# Editing a minibinder against MraZ

A tyrosine on a helix of the bacterial transcriptional regulator MraZ offered a binder two things at once: an aromatic ring to lean against and a hydroxyl for hydrogen bonding. Around it lay hydrophobic side chains, a second tyrosine and several charged residues.

Target sequence: MDTAQGEGDLMSFRGNYEYQLDRGRVAIPPRYREDFNAGAVMIPGVERCIEIWTLEGYESHEALLDEVPIELANGRMFRRAVSGYTFDVQKDAQGRLLIPPRLIEYAGLTKDVAVVGARECLEVWDRGAWEAQLDALAATRSEVLGEIGLRKQQSRLQSAHGQVG

Starting minibinder, 67 residues: DELEELVRQLREIVELTPRERRQVEGLRRRERRARRRGDEDLRDLPLIAILMVLLRARRERRRRRRR

The two are predicted to dock like this:
């Protein structure tokens, strides 16, 4: 009766999905909904986003707490701080997760969001902020390439002045 | 603040990559901005995110040394 679809270690989330929040709920992409049957863990992202982890994926994250010497880092306060900003959530019948209001504020989420695959977890971004970040990266690359071309053009023009008058 | 002190302690014992340093710096700027506005609820979340960066980096560096 075992169904092996790989090694069960392939938690590789990919893709960009555009959704709207509905009363604080965000859809899980259909491709990944079964991965969250046992629940999900939400934490603040390194960037202005929310990370959504499966319970299994979060276990390795939680094991990090055990590697800090309690006597070094005030272990009781440390565990309290991490637990206080870690949110267990369950998907509803429609495959959506309720995002805690503090995390909505942290990520600056408005009605339109992007759910982004980030390999080990999903990330929820405000869609405008996500698009602006992608546009800024594209514009930066174009500026660098344009400056290189301009320098080459200026060099050719200086050399072409050889027909003197 | 107890979270700030914990961040300081962990940072003294963890070597960060350039990418990890940029992440921490960005989160620090967000924490400072929230503090200037008096928004205590939004101050602690960046600090927690920094802690997670530091813990992950520490685990990775410790595993390398044990080899």
């Amino acid at each position: 009766m075992d169904t092996a679809q790989g090694e069960g270690d392939l938690m590789s989330f990919r893709g960009n999905y555009e959704y709207q929040l509905d009363r604080g709920r965000v859809a899980i992409p259909p491709r990944y909904r079964e991965d969250f049957n046992a629940g999900a863990v939400m934490i603040p992202g390194v960037e202005r986003c929310i990370e959504i982890w499966t319970l299994e994926g979060y276990e390795s994250h939680e094991a990090l707490l055990d590697e800090v010497p309690i006597e070094l880092a005030n272990g009781r306060m440390f565990r309290r701080a991490v637990s206080g900003y870690t949110f267990d959530v369950q998907k509803d019948a429609q495959g959506r997760l309720l995002i805690p209001p503090r995390l909505i504020e942290y990520a600056g989420l408005t009605k339109d969001v992007a759910v982004v695959g980030a390999r080990e977890c999903l990330e929820v971004w405000d869609r405008g902020a996500w698009e602006a970040q992608l546009d800024a990266l594209a514009a930066t690359r174009s500026e660098v390439l344009g400056e290189i071309g301009l320098r080459k053009q200026q060099s050719r023009l200086q050399s072409a002045h050889g027909q003197v008058g | 603040d107890e979270l700030e002190e914990l961040v300081r302690q962990l940072r003294e014992i963890v070597e960060l990559t350039p990418r990890e340093r940029r992440q921490v710096e960005g989160l620090r700027r967000r924490e400072r901005r929230a503090r200037r506005r008096g928004d205590e609820d939004l101050r602690d979340l960046p600090l927690i995110a920094i802690l997670m960066v530091l813990l992950r980096a520490r685990r990775e560096r410790r595993r390398r040394r044990r080899r």

All structures and outcomes described here came from a structural model, so they are plausible predictions that no measurement has verified. Each trial edited the current lead, which at first was the starting design.

## Trial 1: Tyrosine in place of Arg30

Arg30, on the binder's second helix, lay against target Arg48 and Tyr106 and hydrogen-bonded to the latter's backbone. With tyrosine there, the predicted interaction kept roughly the strength of the current lead, and the edit was set aside. The ring touched both neighbors, and relief from charge repulsion may have offset the lost hydrogen bond.

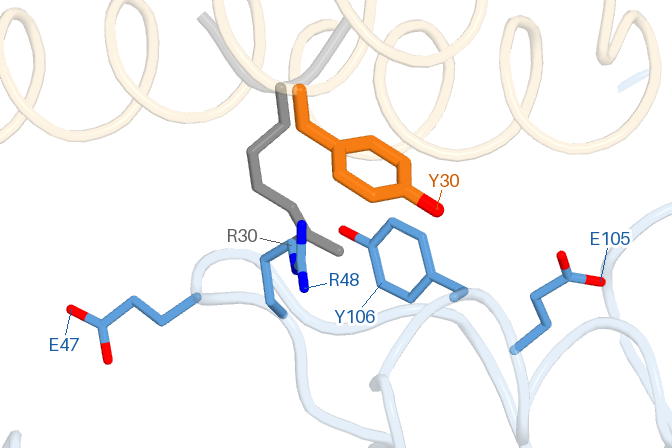
Tyrosine (orange) in place of Arg30 (gray), with target residues including Arg48 and Tyr106 in blue. Each close-up shows one of several predicted models, with close polar atoms joined by dashes; the text goes by what most predictions agree on, which may be fewer bonds.

## Trial 2: Proline in place of Leu45

Leu45, on the binder's third helix, nestled among target Pro44, Tyr85 and Tyr106. Predicted affinity decreased with proline, so the current lead stood. Of those partners only Tyr106 remained, suggesting that proline was too short for the space, and it may also have strained the helix.

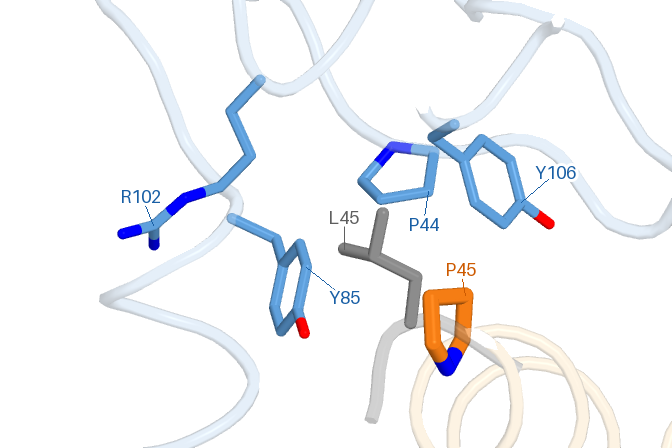
Proline in place of Leu45, with target Pro44, Tyr85, Arg102 and Tyr106.

## Trial 3: Valine in place of Leu3

Valine replaced Leu3, a first-helix residue touching target Ala81. The computed result was essentially no change in binding, and leucine stayed. Valine hardly reached Ala81, so that contact probably mattered little.

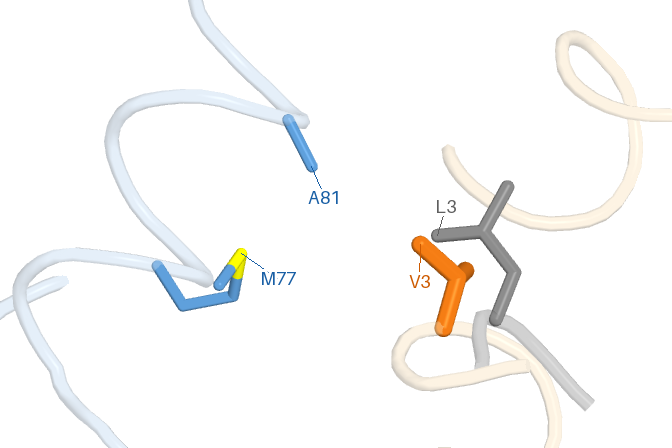
Valine in place of Leu3, with target Met77 and Ala81.

## Trial 4: Serine in place of Asp44

Asp44, on the binder's third helix, rested against target Tyr85 and hydrogen-bonded to it. The serine variant was predicted to bind on par with the current lead and was not adopted. Serine kept the contact without the bond, a loss perhaps balanced by shedding the charge.

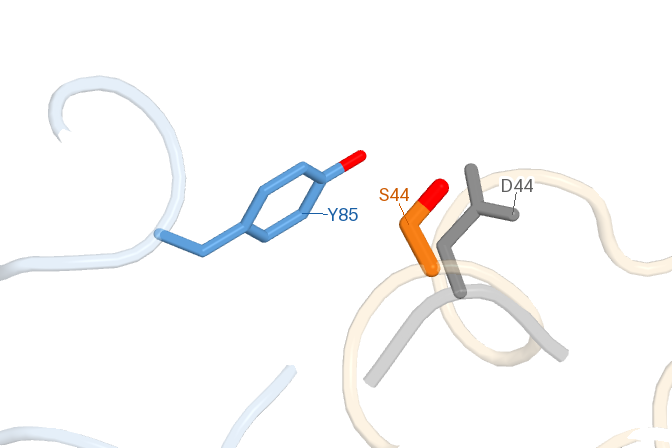
Serine in place of Asp44, with target Tyr85.

## Trial 5: Methionine in place of Leu6

Leu6, on the binder's first helix, touched target Ala73 and Phe78. With methionine, the modelled interaction held about the same strength, leaving the current lead in place. Methionine met target Asn74 and Phe78, apparently an even exchange.

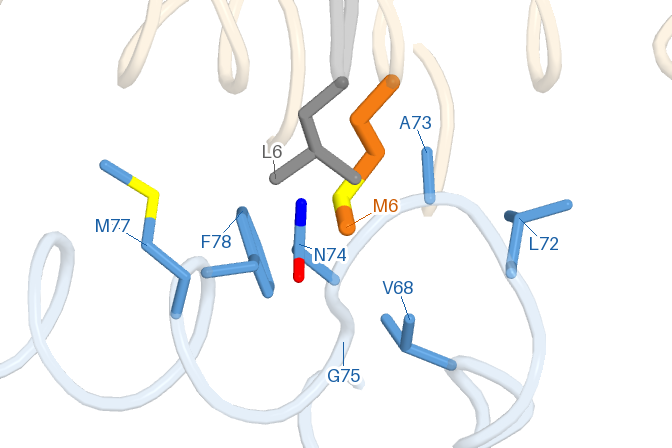
Methionine in place of Leu6, with target Ala73, Asn74 and Phe78.

## Trial 6: Proline in place of Arg59

Arg59, late in the binder's third helix, lay against target Leu64 and Glu67. Predicted affinity was roughly maintained with proline, which was not kept. Proline had no consistent partner, although binder Ile13 now reached target Pro69. That may have compensated, or this end of the helix may have tolerated distortion.

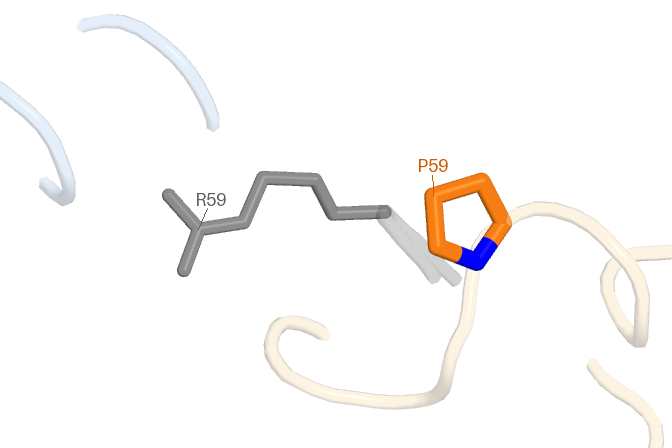
Proline in place of Arg59, with the old binder overlaid on the new pose and no target residue near enough to draw.

## Trial 7: Methionine in place of Leu51

Methionine replaced Leu51, which faced target Phe78 from the third helix. Computed binding showed little change, and the current lead remained. Methionine touched the same ring, suggesting that either hydrophobic side chain sufficed.

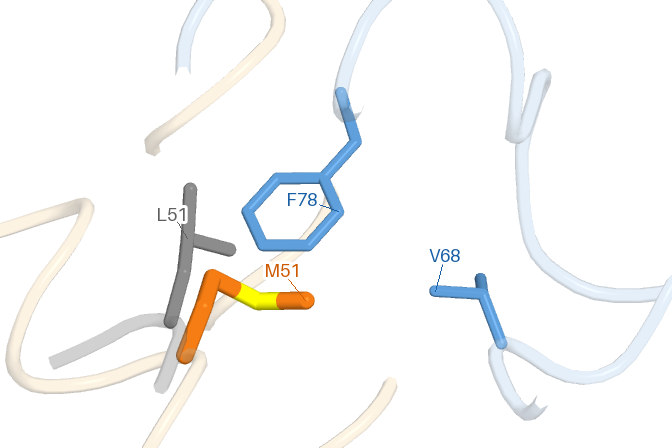
Methionine in place of Leu51, with target Val68 and Phe78.

## Trial 8: Valine in place of Leu42, leucine in place of Ile48

On the binder's third helix, Leu42 touched target Glu105 and Tyr106, while Ile48 touched target Ala81 and Tyr85. The double variant was predicted to bind more loosely than the current lead and was dropped. It could not be placed reliably on the target, so contacts could neither explain the decline nor single out an edit.

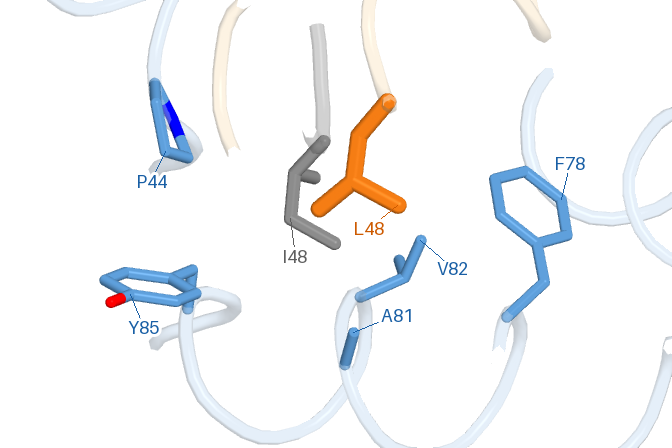
Leucine in place of Ile48, with target Ala81, Val82 and Tyr85.

## Trial 9: Asparagine in place of Asp44

Binder Asp44 still leaned on target Tyr85 and shared a hydrogen bond with it. With asparagine, the predicted interaction gained greatly in strength, and this variant became the current lead.

Asparagine preserved both interactions, while binder Leu3 lost target Ala81, so contacts alone did not explain the gain. A neutral amide generally costs less to withdraw from water than a charged carboxylate. Serine had removed the charge but sacrificed the bond, so the advantage plausibly lay in keeping the bond without the charge.

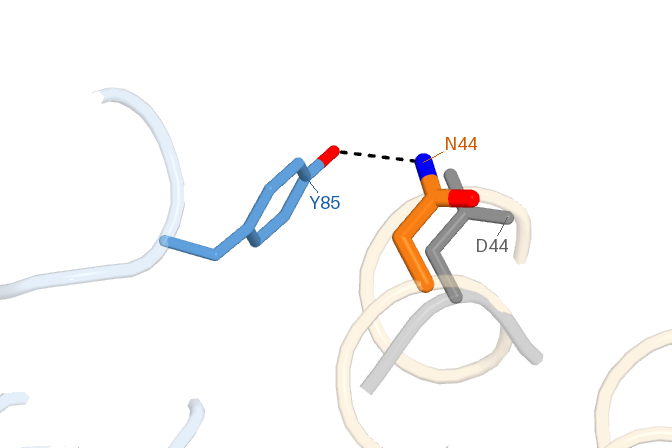
Asparagine in place of Asp44, with target Tyr85.

## Trial 10: Lysine in place of Arg30, glutamine in place of Ala49

Binder Arg30 touched target Arg48 and hydrogen-bonded to Tyr106, while third-helix Ala49 only grazed target Pro44, Gly45, Val46 and Tyr106. Predicted affinity fell sharply relative to the current lead, and both edits were discarded. Lysine merely brushed target Val46 and Glu47, and glutamine bonded to the Gly45 backbone. Lost packing at one position or crowding at the other could have been responsible.

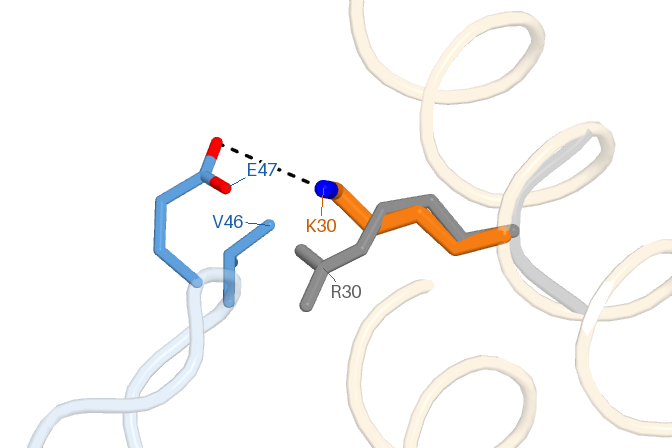
Lysine in place of Arg30, with target Val46 and Glu47 and the old binder overlaid on the new pose.

## Trial 11: Serine in place of Asp39

Serine replaced Asp39, a binder loop residue near the similarly charged target Glu105. The result was a large decline in predicted binding, so aspartate stayed. Serine scarcely reached Glu105, and binder Leu6, Ile48 and Leu55 lost hydrophobic contacts, though others formed. Removing a repulsion might have been expected to help, but aspartate perhaps held the loop in a useful shape.

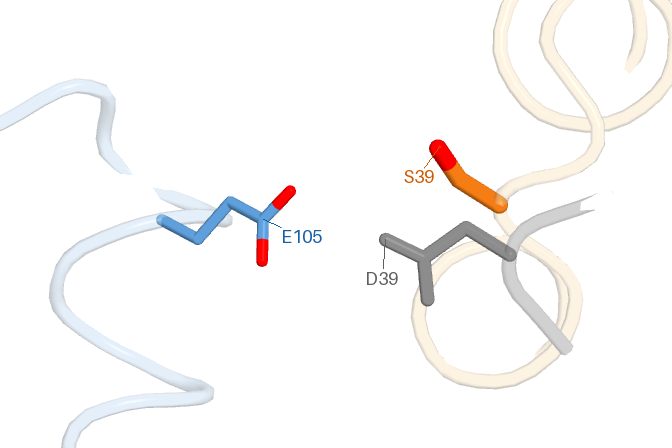
Serine in place of Asp39, with target Glu105.

## Trial 12: Valine in place of Leu27

Leu27, on the binder's second helix, rested on target Val46. The valine variant was modelled as binding far more loosely than the current lead and was rejected. Valine still touched Val46, but contacts shifted elsewhere, with binder Ile48 trading target Pro44 for Ala81. The shorter side chain may have altered how the helices sat together.

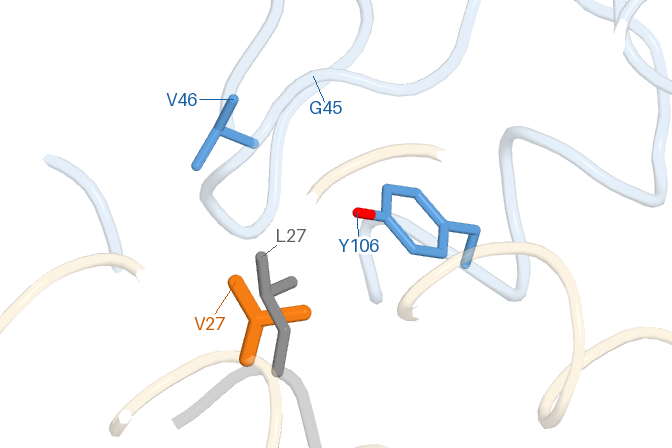
Valine in place of Leu27, with target Gly45, Val46 and Tyr106.

## Trial 13: Isoleucine in place of Leu45

In the current lead, Leu45 touched target Pro44, Tyr85, Arg102, Leu103 and Tyr106. With isoleucine, the predicted interaction lost strength, and the edit was dropped. Isoleucine gained target Val46 but lost Arg102 and Leu103, while binder Arg30 let go of Tyr106. Branching next to the backbone probably suited this pocket poorly.

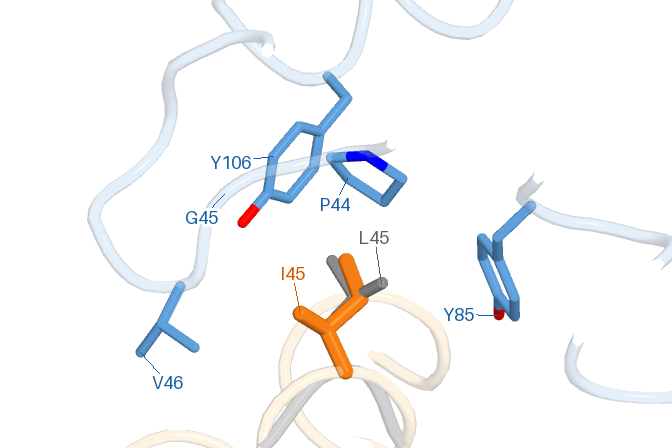
Isoleucine in place of Leu45, with target Pro44, Val46, Tyr85 and Tyr106 and the old binder overlaid on the new pose.

## Trial 14: Asparagine in place of Asp41, isoleucine in place of Leu45

Third-helix Asp41 formed a salt bridge with target Arg102 and a hydrogen bond with Tyr85, while binder Leu45 touched both target tyrosines. Computed affinity decreased steeply, leaving the current lead unchanged. Asparagine kept the hydrogen bond but lost the salt bridge, and isoleucine again missed Arg102 and Leu103. The decline exceeded that for isoleucine alone, suggesting that this aspartate's charge was useful.

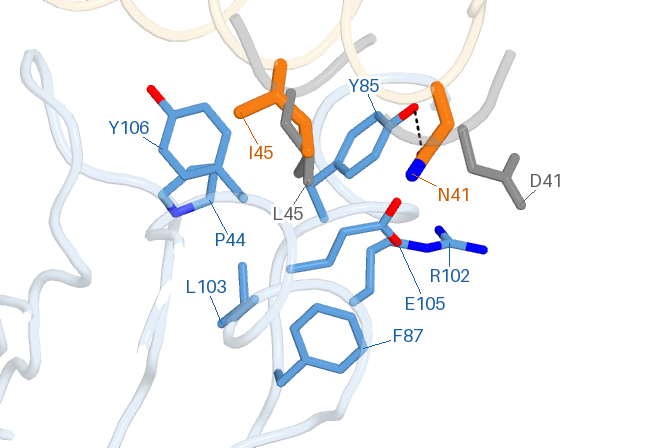
Asparagine in place of Asp41 and isoleucine in place of Leu45, with target Tyr85, Arg102 and Tyr106.

## Trial 15: Methionine in place of both Leu42 and Leu45

Methionines replaced binder Leu42, which touched target Glu105 and Tyr106, and Leu45, which occupied the neighboring tyrosine-lined pocket. The outcome was an improvement in predicted binding, and both edits joined Asn44 in the current lead.

Met42 added target Arg102 to its partners, while Met45 retained target Pro44, Tyr85 and Tyr106. Flexible, unbranched side chains may have settled more easily around the rings, although neither edit was tested alone.

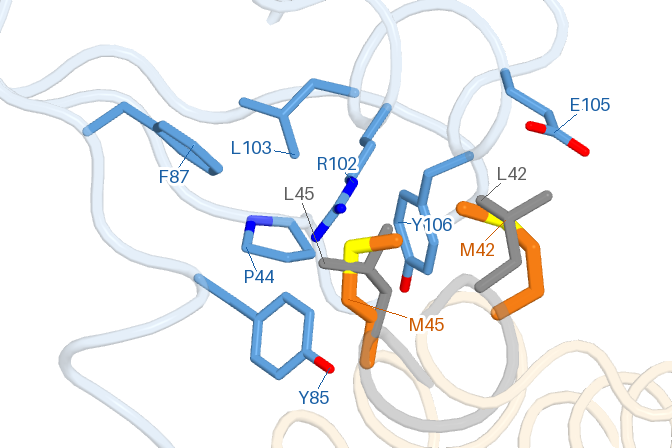
Methionine in place of Leu42 and Leu45, with target Tyr85, Arg102, Glu105 and Tyr106.

## Trial 16: Alanine in place of Glu40

Glu40, at the start of the binder's third helix, only skimmed target Tyr85. The alanine variant was expected to bind about as tightly as the current lead and was not retained. Alanine was similarly remote, suggesting a peripheral position.

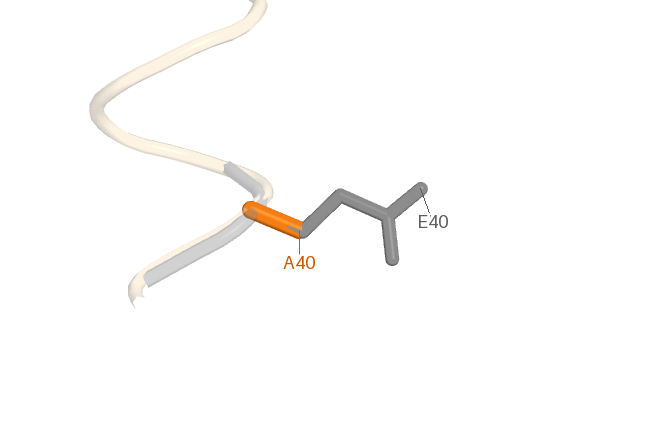
Alanine in place of Glu40, with no target residue near enough to draw.

## Trial 17: Phenylalanine in place of Met52

Met52, on the binder's third helix, lay against target His61, Leu64 and Leu65. With phenylalanine, the modelled interaction gained strength over the current lead, and the edit was kept. The ring held those partners and also reached target Val82, while binder Leu51 and Leu55 met Leu65. It probably filled this hydrophobic hollow more completely.

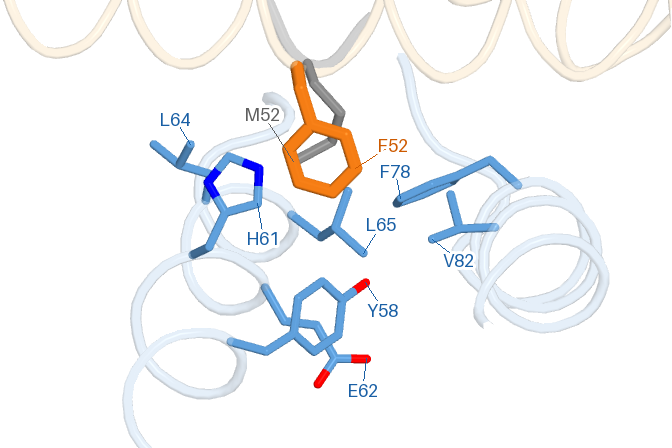
Phenylalanine in place of Met52, with target His61, Leu64, Leu65 and Val82.

## The resulting design

The best design carried Met42, Asn44, Met45 and Phe52, and its predicted binding far surpassed that of the start.

Final sequence: DELEELVRQLREIVELTPRERRQVEGLRRRERRARRRGDEDMRNMPLIAILFVLLRARRERRRRRRR

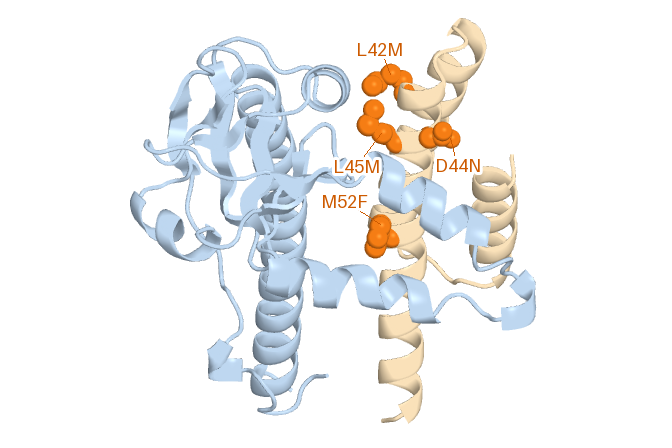
The final complex, with the target pale blue, the binder pale orange and side chains that differ from the start as orange spheres.

## What MraZ wanted from a binder

The predictions favored an interface centered on the binder's third helix. They preferred a neutral hydrogen-bonding amide at position 44 against target Tyr85, and a large aromatic side chain at 52 reaching toward target Val82. They also favored methionines at 42 and 45, as a pair, around target Tyr106, and probably an acid at 41 opposite target Arg102.

Outside that helix, the predictions supported keeping binder Leu27 and Asp39, whereas positions 3, 6, 40, 51 and 59 across the binder tolerated the edits tried, as did 30 with tyrosine. They argued against proline or isoleucine at 45, valine at 42 combined with leucine at 48, and lysine at 30 combined with glutamine at 49.